# A minibinder for an HxlR-family transcriptional regulator

Our target was a bacterial DNA-binding transcriptional regulator of the HxlR family: MAERKENSTNSVNRKCIVESNDLSYAIDMVGGRWKLLILVNLEKKKLRFNEIRKAMSSITERMLTLQLRELEADGLISRTVYAEVPPRVEYELTEISTELIPIWKKLCAWGARHRKARA

Our starting point was this helical minibinder of 91 residues: MRELLTDFPGYEMIADAASDFYETGDLRDFLSKFERLVDAFPDENGLKAAKVAKELLKVMLKQGRISEEEFREAVKLVDEVYERVKRLLAQ

The predicted pose of the binder on its target:
């Protein structure tokens, strides 16, 4: 009967592995230099490529293009092409990515506190 | 625009360049933005962008937004960029 204590330890280890995998997944989705910043710019309304680019002057056009394609492929933004003249492409948050809004606002608040504490 | 040419990396850049041209009438700005797009994607995506740029120039000409002389000069630049990318891809 005491033999099952190892199963309790394995349960705890599996929970830690699952939680680490979920954090790793979140980092894979929105981690890196640009992706969260792109999502922040889309919080209030749909934007065109150049509008996002102007808000993020340090990102290159190539990098922004590739980041937007990854975000679209991962279901975090929606890309809509309007076949009009002139043509227009707009980006917006998907419903699942709006759940990140309170999360990145907390991250921003923490960043502000840490920056101030180090000044 | 053909459906096959609207889902490549960089299409959004040429679309915005066209929108800016329709607001300003600045053809040199449109061509400059096209060249920056190809510099960012000196590959098959740049070739697709060149095809889209030429189609947009044809529409601009048909609508009277550029002259025939402007059209010929713009298409010459687009074709030169296209051939440059083709040569890069062939090596």
């Amino acid at each position: 009967m005491a033999e099952r204590k190892e199963n309790s330890t394995n349960s705890v280890n599996r929970k830690c592995i699952v939680e680490s995998n979920d954090l790793s997944y979140a980092i894979d989705m929105v981690g890196g230099r640009w992706k969260l910043l792109i999502l922040v710019n889309l919080e209030k309304k749909k934007l065109r490529f150049n509008e996002i680019r102007k808000a993020m002057s340090s990102i290159t056009e190539r990098m922004l293009t590739l980041q937007l394609r990854e975000l679209e492929a991962d279901g975090l933004i929606s890309r809509t092409v309007y076949a009009e003249v002139p043509p227009r492409v707009e980006y917006e948050l998907t419903e699942i990515s709006t759940e990140l809004i309170p999360i990145w606002k907390k991250l921003c608040a923490w960043g502000a506190r840490h920056r101030k504490a180090r000044a | 625009m053909r459906e096959l040419l609207t889902d490549f990396p960089g299409y959004e850049m040429i679309a915005d360049a066209a929108s800016d041209f329709y607001e300003t009438g600045d053809l040199r700005d449109f061509l400059s933005k096209f060249e920056r797009l190809v510099d960012a994607f000196p590959d098959e995506n740049g070739l697709k962008a060149a095809k889209v740029a030429k189609e947009l120039l044809k529409v601009m000409l048909k609508q009277g937004r550029i002259s025939e002389e402007e059209f010929r000069e713009a298409v010459k630049l687009v074709d030169e960029v296209y051939e440059r990318v083709k040569r890069l891809l062939a090596q």

Let's begin with the site. The target's helices supplied Phe49, Asn50, Glu61, Arg62, Thr65, Leu66 and Arg69. Its strands added Arg79, Val81, Val89 and Tyr91, and its loops Arg48, Ala83, Val85, Pro86 and Pro87. The binder therefore faced several arginines alongside a nonpolar stretch rich in valine and proline.

All the structures and binding effects here were computed, and none was measured. Each design was made from the running best, initially the starting sequence, and replacements were carried forward only when they improved on it.

## The binder's opening loop and first helix

With F8L and D20G, the binder was predicted to hold the target far less tightly. Binder Phe8 had made a backbone hydrogen bond to target Arg69, while Asp20 had only grazed target Arg48 and Asn50. The variant could not be placed reliably on the target, so its contacts offered no explanation, and neither replacement could be singled out.

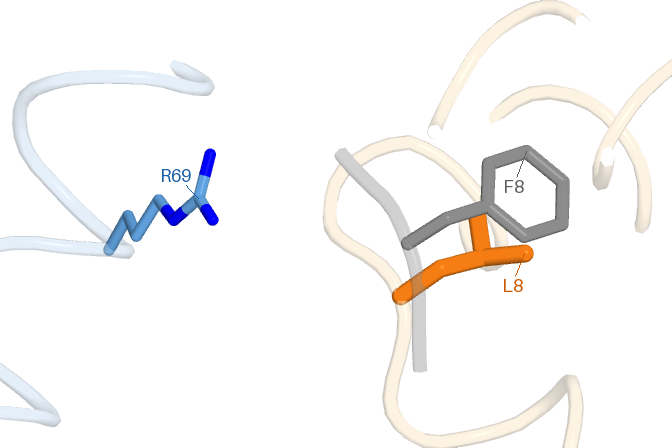
F8L near target Arg69, with the old side chain in gray, the new one in orange and the target in blue. Each close-up shows one of several predicted models, with close polar atoms joined by dashes; only those that persist from model to model count as bonds in the text.

For the G10Y variant, predicted affinity fell sharply. Gly10, in the binder's loop, had scarcely reached target Thr65. The tyrosine packed against that threonine, but binder Phe41 lost its own packing there, and binder Ala40 stopped packing against target Arg62. The added bulk may have unsettled the neighbouring contacts.

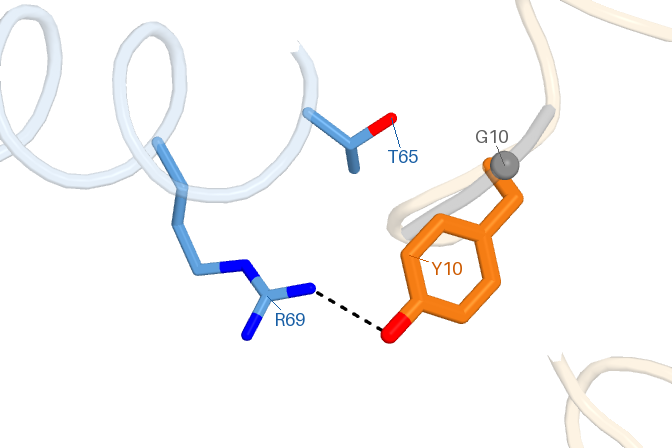
G10Y with target Thr65 and Arg69.

With F8Q and A15L together, the modelled interface bound much worse. Originally, binder Phe8 had bonded through its backbone to target Arg69, and little Ala15 had rested against target Pro87. No trustworthy arrangement of the new complex emerged, leaving the cause open.

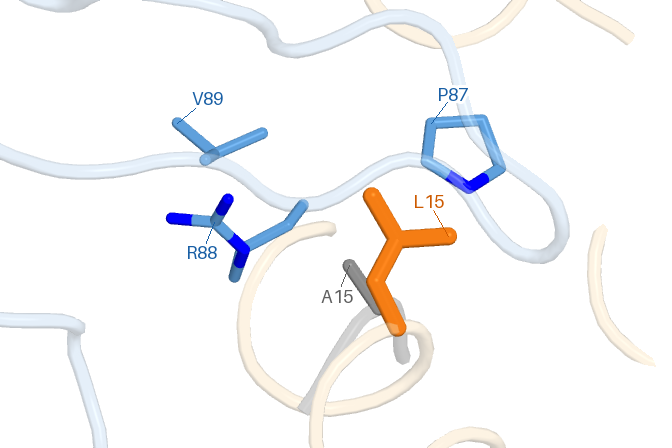
A15L beside target Pro87, Arg88 and Val89.

Next came Y11R: computed binding deteriorated badly. Binder Tyr11 had lain against target Pro87 and Val89. Arginine gave up that packing and brought a positive charge close to target Arg79, so the likely costs were lost nonpolar contact and charge repulsion.

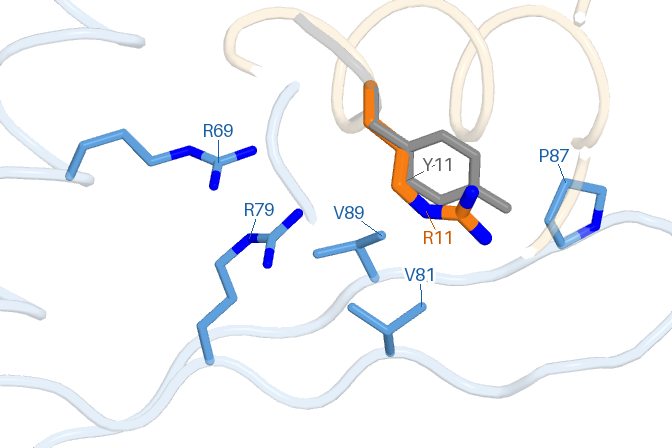
Y11R among target Arg69, Arg79, Val81, Pro87 and Val89.

## Around target Glu61 and Arg62

With A40Y and V59I, the binder appeared in the model to bind about as tightly as before. Tyr40 kept alanine's packing and backbone hydrogen bond with target Arg62, and added packing and a hydrogen bond with target Glu61. Ile59 settled against target Val85, which valine had only brushed. However, binder Phe41 lost its packing against Arg62, and the additions brought no net gain.

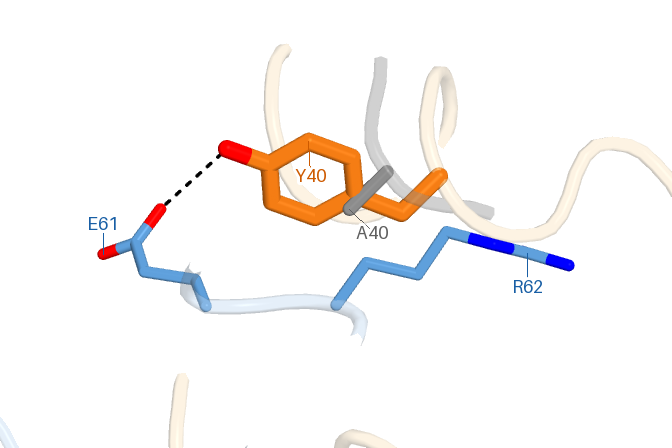
A40Y with target Glu61 and Arg62.

For R36M, predicted affinity stayed roughly level. Arg36, on the binder's second helix, had formed a salt bridge with target Glu61, whereas methionine hardly met it. That bridge apparently contributed little, as often happens when water competes for the charges.

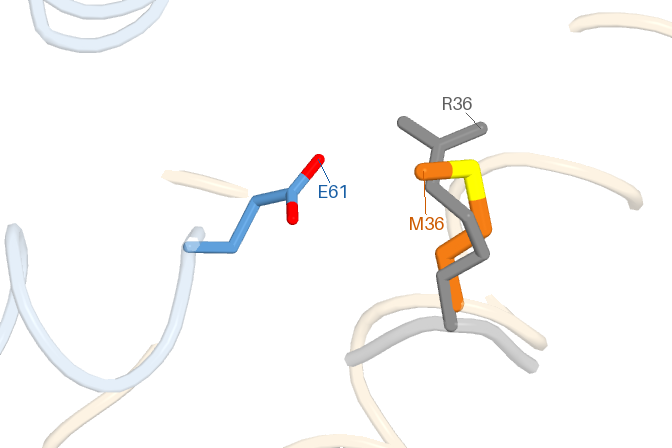
R36M opposite target Glu61.

## Around target Phe49, Asn50 and Pro87

For the design with A15N and D16Y, the interface was predicted to bind far worse. Binder Asp16 had made a salt bridge with target Arg48 and hydrogen bonds to the backbone of target Phe49 and Asn50. Tyrosine lost these, packing against target Phe49, Asn50 and Glu61 and hydrogen bonding to Glu61. Binder Asn15 traded alanine's packing against target Pro87 for a bond to its backbone. Contacts shifted elsewhere too, so the loss could not be assigned to one replacement.

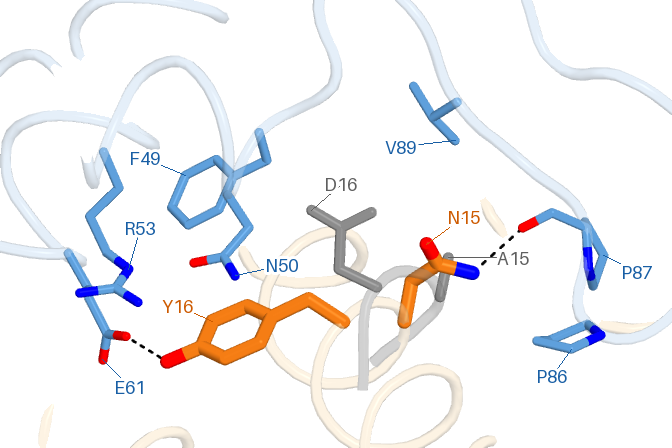
D16Y and A15N with nearby target residues, including Phe49, Asn50, Glu61 and Pro87.

Then came D16L alone: modelled binding deteriorated steeply. Leucine still packed against target Asn50, but could form neither the backbone hydrogen bonds nor the salt bridge. Since leucine and aspartate are similar in shape, this suggested that the position needed aspartate's polar chemistry.

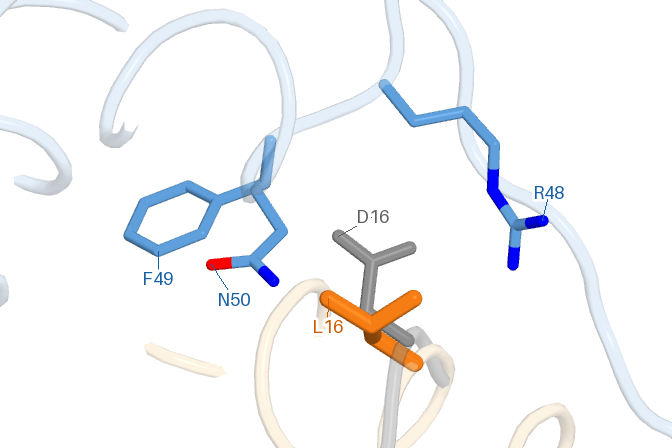
D16L beside target Arg48, Phe49 and Asn50.

With D16L and F41G, the binder was expected to bind far less tightly. Besides losing Asp16's polar group, it lost the ring that had covered target Arg62, Thr65 and Leu66, and its position on the target became uncertain. Because D16L was already damaging alone, Phe41's share remained unknown.

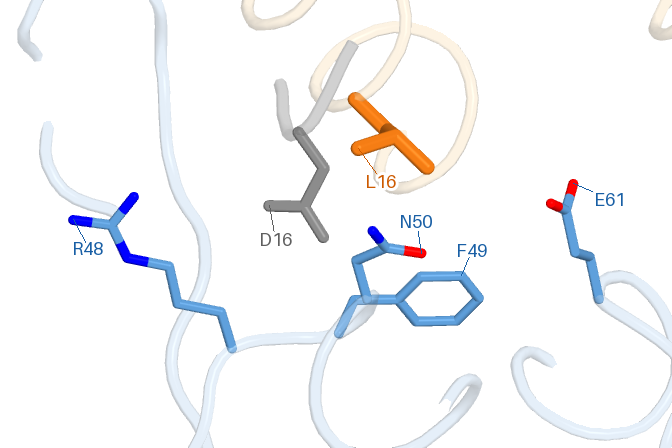
D16L with target Arg48, Phe49, Asn50 and Glu61.

For Y11N with S19H, predicted affinity fell. Binder Asn11 hydrogen bonded to target Arg69 in place of tyrosine's packing against target Pro87 and Val89. His19 leaned on target Arg48, where serine had bonded to the backbone of Pro87. Binder Leu56 also left that proline, so a looser grip on the target's loop was a plausible cause.

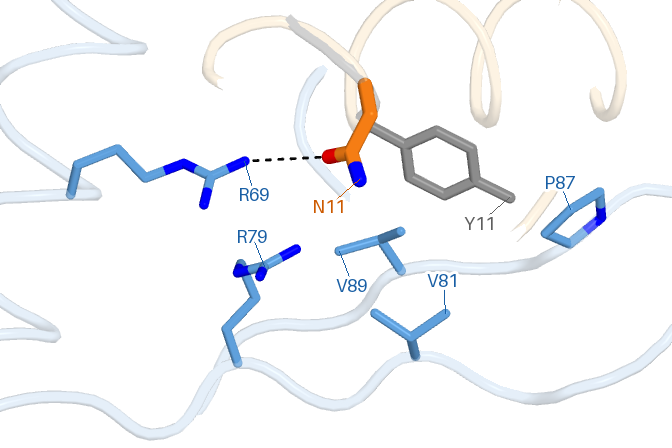
Y11N among target Arg69, Arg79, Val81, Pro87 and Val89.

With R36L and L56Y, the modelled interface bound worse. Binder Leu36 lost the salt bridge to target Glu61, while Tyr56 packed against target Pro87 as leucine had. R36M had lost the same bridge without evident cost, so the contacts did not explain this decline.

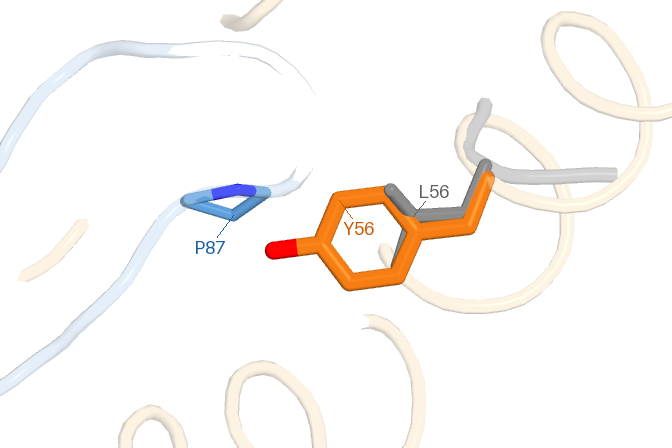
L56Y next to target Pro87.

Now consider Y11F: predicted binding improved over the running best. Phenylalanine kept tyrosine's packing against target Pro87 and Val89, and binder Ala18 gained contact with target Pro86. Only a hydroxyl was removed, and this largely nonpolar patch may have suited the plain ring better. Y11F was carried forward.

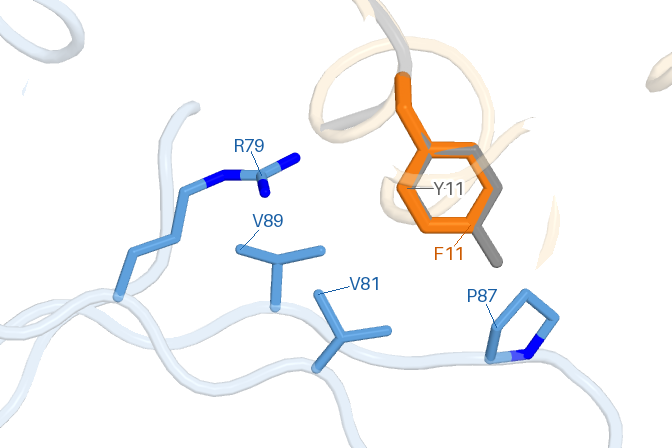
Y11F with target Arg79, Val81, Pro87 and Val89.

## The binder's third and fourth helices

With V78A, the binder was predicted to bind about as tightly as the new running best. Neither valine nor alanine at this fourth-helix position made lasting contact with the target, which probably explained the indifference.

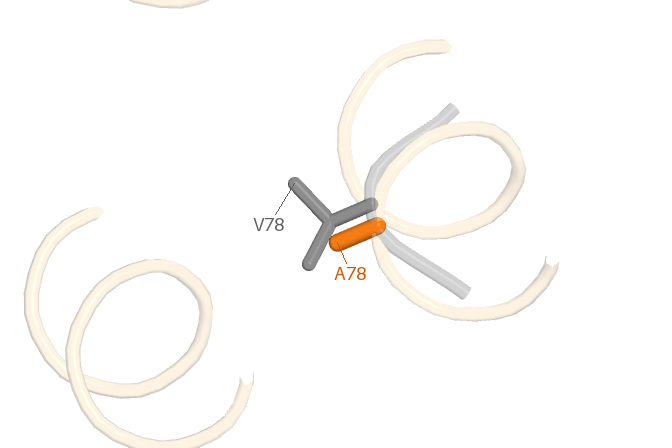
V78A, with no target residue near enough to be drawn.

For Q63E, computed affinity stayed about level. Both glutamine and glutamate, on the binder's third helix, merely skimmed target Val85, and the new charge found no partner on the target.

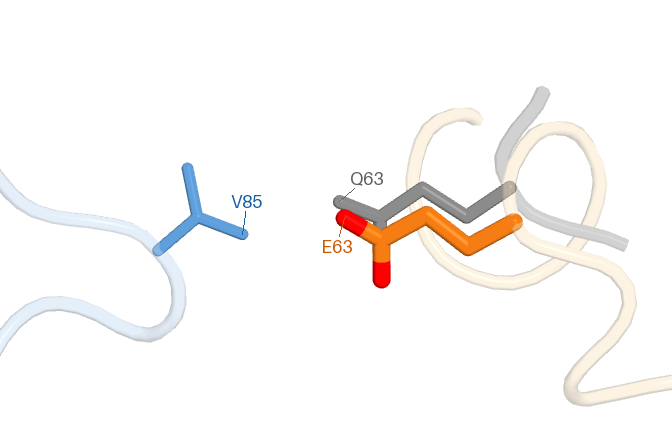
Q63E near target Val85.

## Around target Arg69, Arg79 and Tyr91

For E12N with S19D, the predicted interface bound far worse. Binder Asn12 kept glutamate's packing against target Phe49 and Val89, but lost its salt bridge to target Arg79 and its hydrogen bond to target Tyr91. Asp19 formed a salt bridge with target Arg48, which Ser19 had only grazed in the running best. Either replacement could have been responsible.

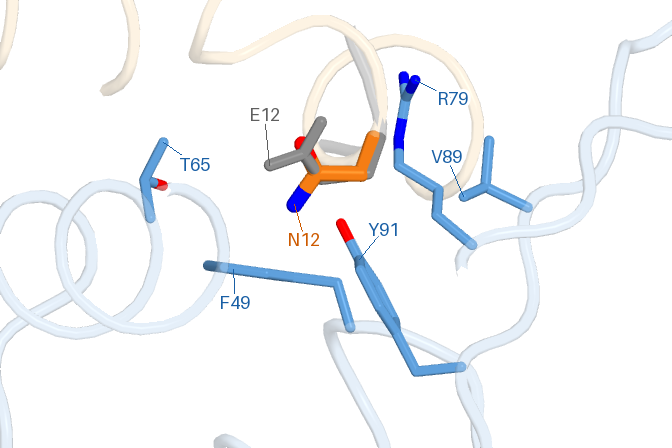
E12N among target Phe49, Thr65, Arg79, Val89 and Tyr91.

Then came P9Y with E12S: modelled binding improved. Binder Pro9 had rested against target Arg69, and tyrosine extended that contact to target Leu66. Ser12 gave up glutamate's salt bridge but kept the hydrogen bond to target Tyr91, packing against it as well as target Phe49 and Val89. Meanwhile, binder Asp7 picked up a bridge to target Arg79, perhaps compensating, although binder Thr6 and Ala15 lost contacts. The credit belonged to the pair, and both joined Y11F in the running best.

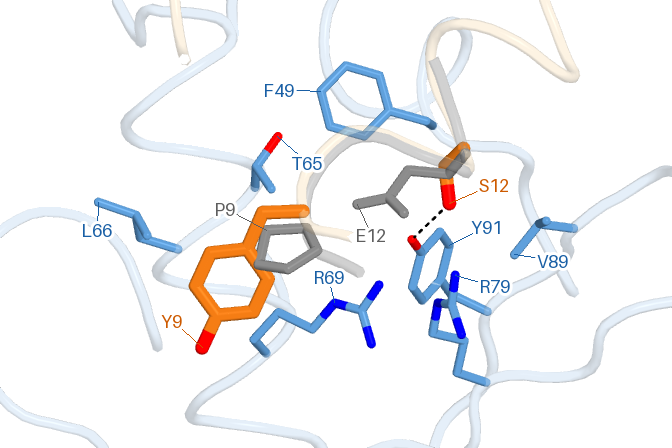
E12S and P9Y with target residues including Phe49, Leu66, Arg69, Arg79 and Tyr91.

With F8Y and F11L, the binder was predicted to bind much less tightly. Tyr8 kept the backbone hydrogen bond to target Arg69 and added one to target Arg79. Leu11 packed against target Val81 and Val89, leaving the ring's contact with Pro87. Binder Ala15 regained that proline and Asp16 its bridge to target Arg48, without rescuing the design. Losing the ring at position 11 may have hurt, though F8Y could also have contributed.

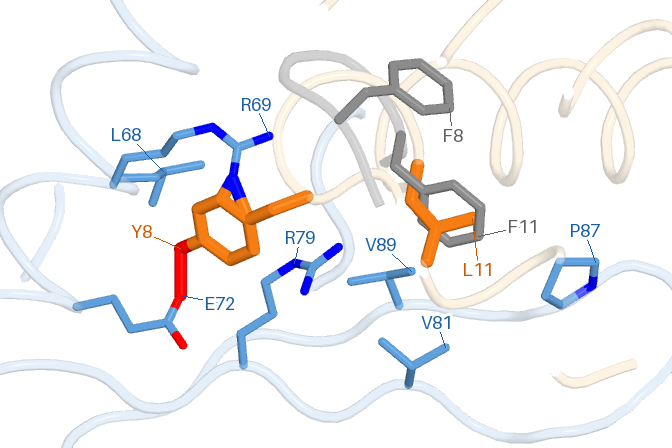
F11L and F8Y with target residues including Arg69, Arg79, Val81, Pro87 and Val89.

For D7E, predicted affinity fell a long way. Binder Asp7 had bridged both target Arg69 and Arg79, whereas glutamate held only Arg79. A new hydrogen bond from binder Ser19 to target Arg48 did not make up the difference. With the charge unchanged, the extra methylene probably spoiled the fit between the arginines.

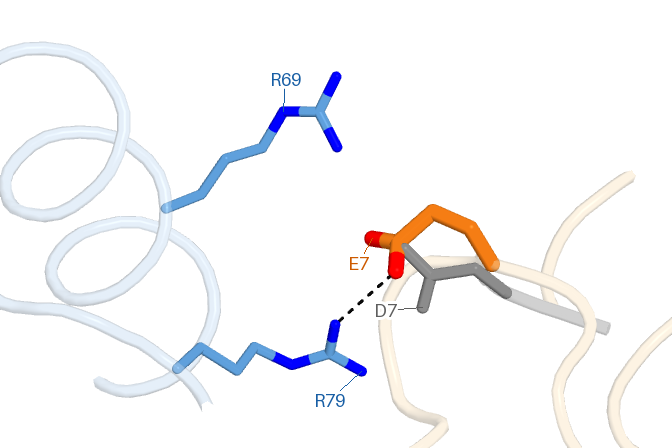
D7E with target Arg69 and Arg79.

## The interface as a whole

The best design overall carried P9Y, Y11F and E12S. It was predicted to bind far better than the start, with a confidently modelled interface.

Its sequence was: MRELLTDFYGFSMIADAASDFYETGDLRDFLSKFERLVDAFPDENGLKAAKVAKELLKVMLKQGRISEEEFREAVKLVDEVYERVKRLLAQ

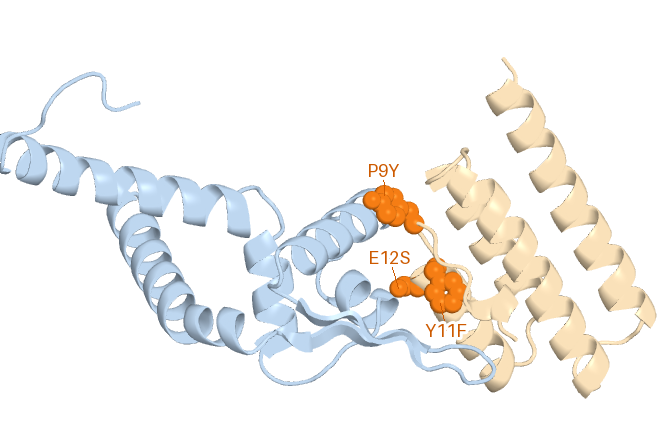
The whole final complex, with the target in pale blue, the binder in pale orange and the side chains that differ from the start as orange spheres.

So what did this target want? The predictions favored an interface carried by the binder's opening loop and first helix. They favored a short acid at position 7, reaching target Arg69 and Arg79, and a plain aromatic ring at 11, against target Pro87 and Val89. At 16 they favored aspartate, probably for its bonds to the backbone of target Phe49 and Asn50, since the best design lacked its salt bridge. As a pair, they favored tyrosine at 9, across target Leu66 and Arg69, and serine at 12, bonded to target Tyr91.

Binder Phe41 covered the target helix around Thr65, though it was never tested alone, while binder positions 36, 63 and 78 tolerated the single replacements tried. The predictions argued against lengthening the binder's Asp7, putting a bulky ring at Gly10, placing a positive charge at 11, or making Asp16 nonpolar.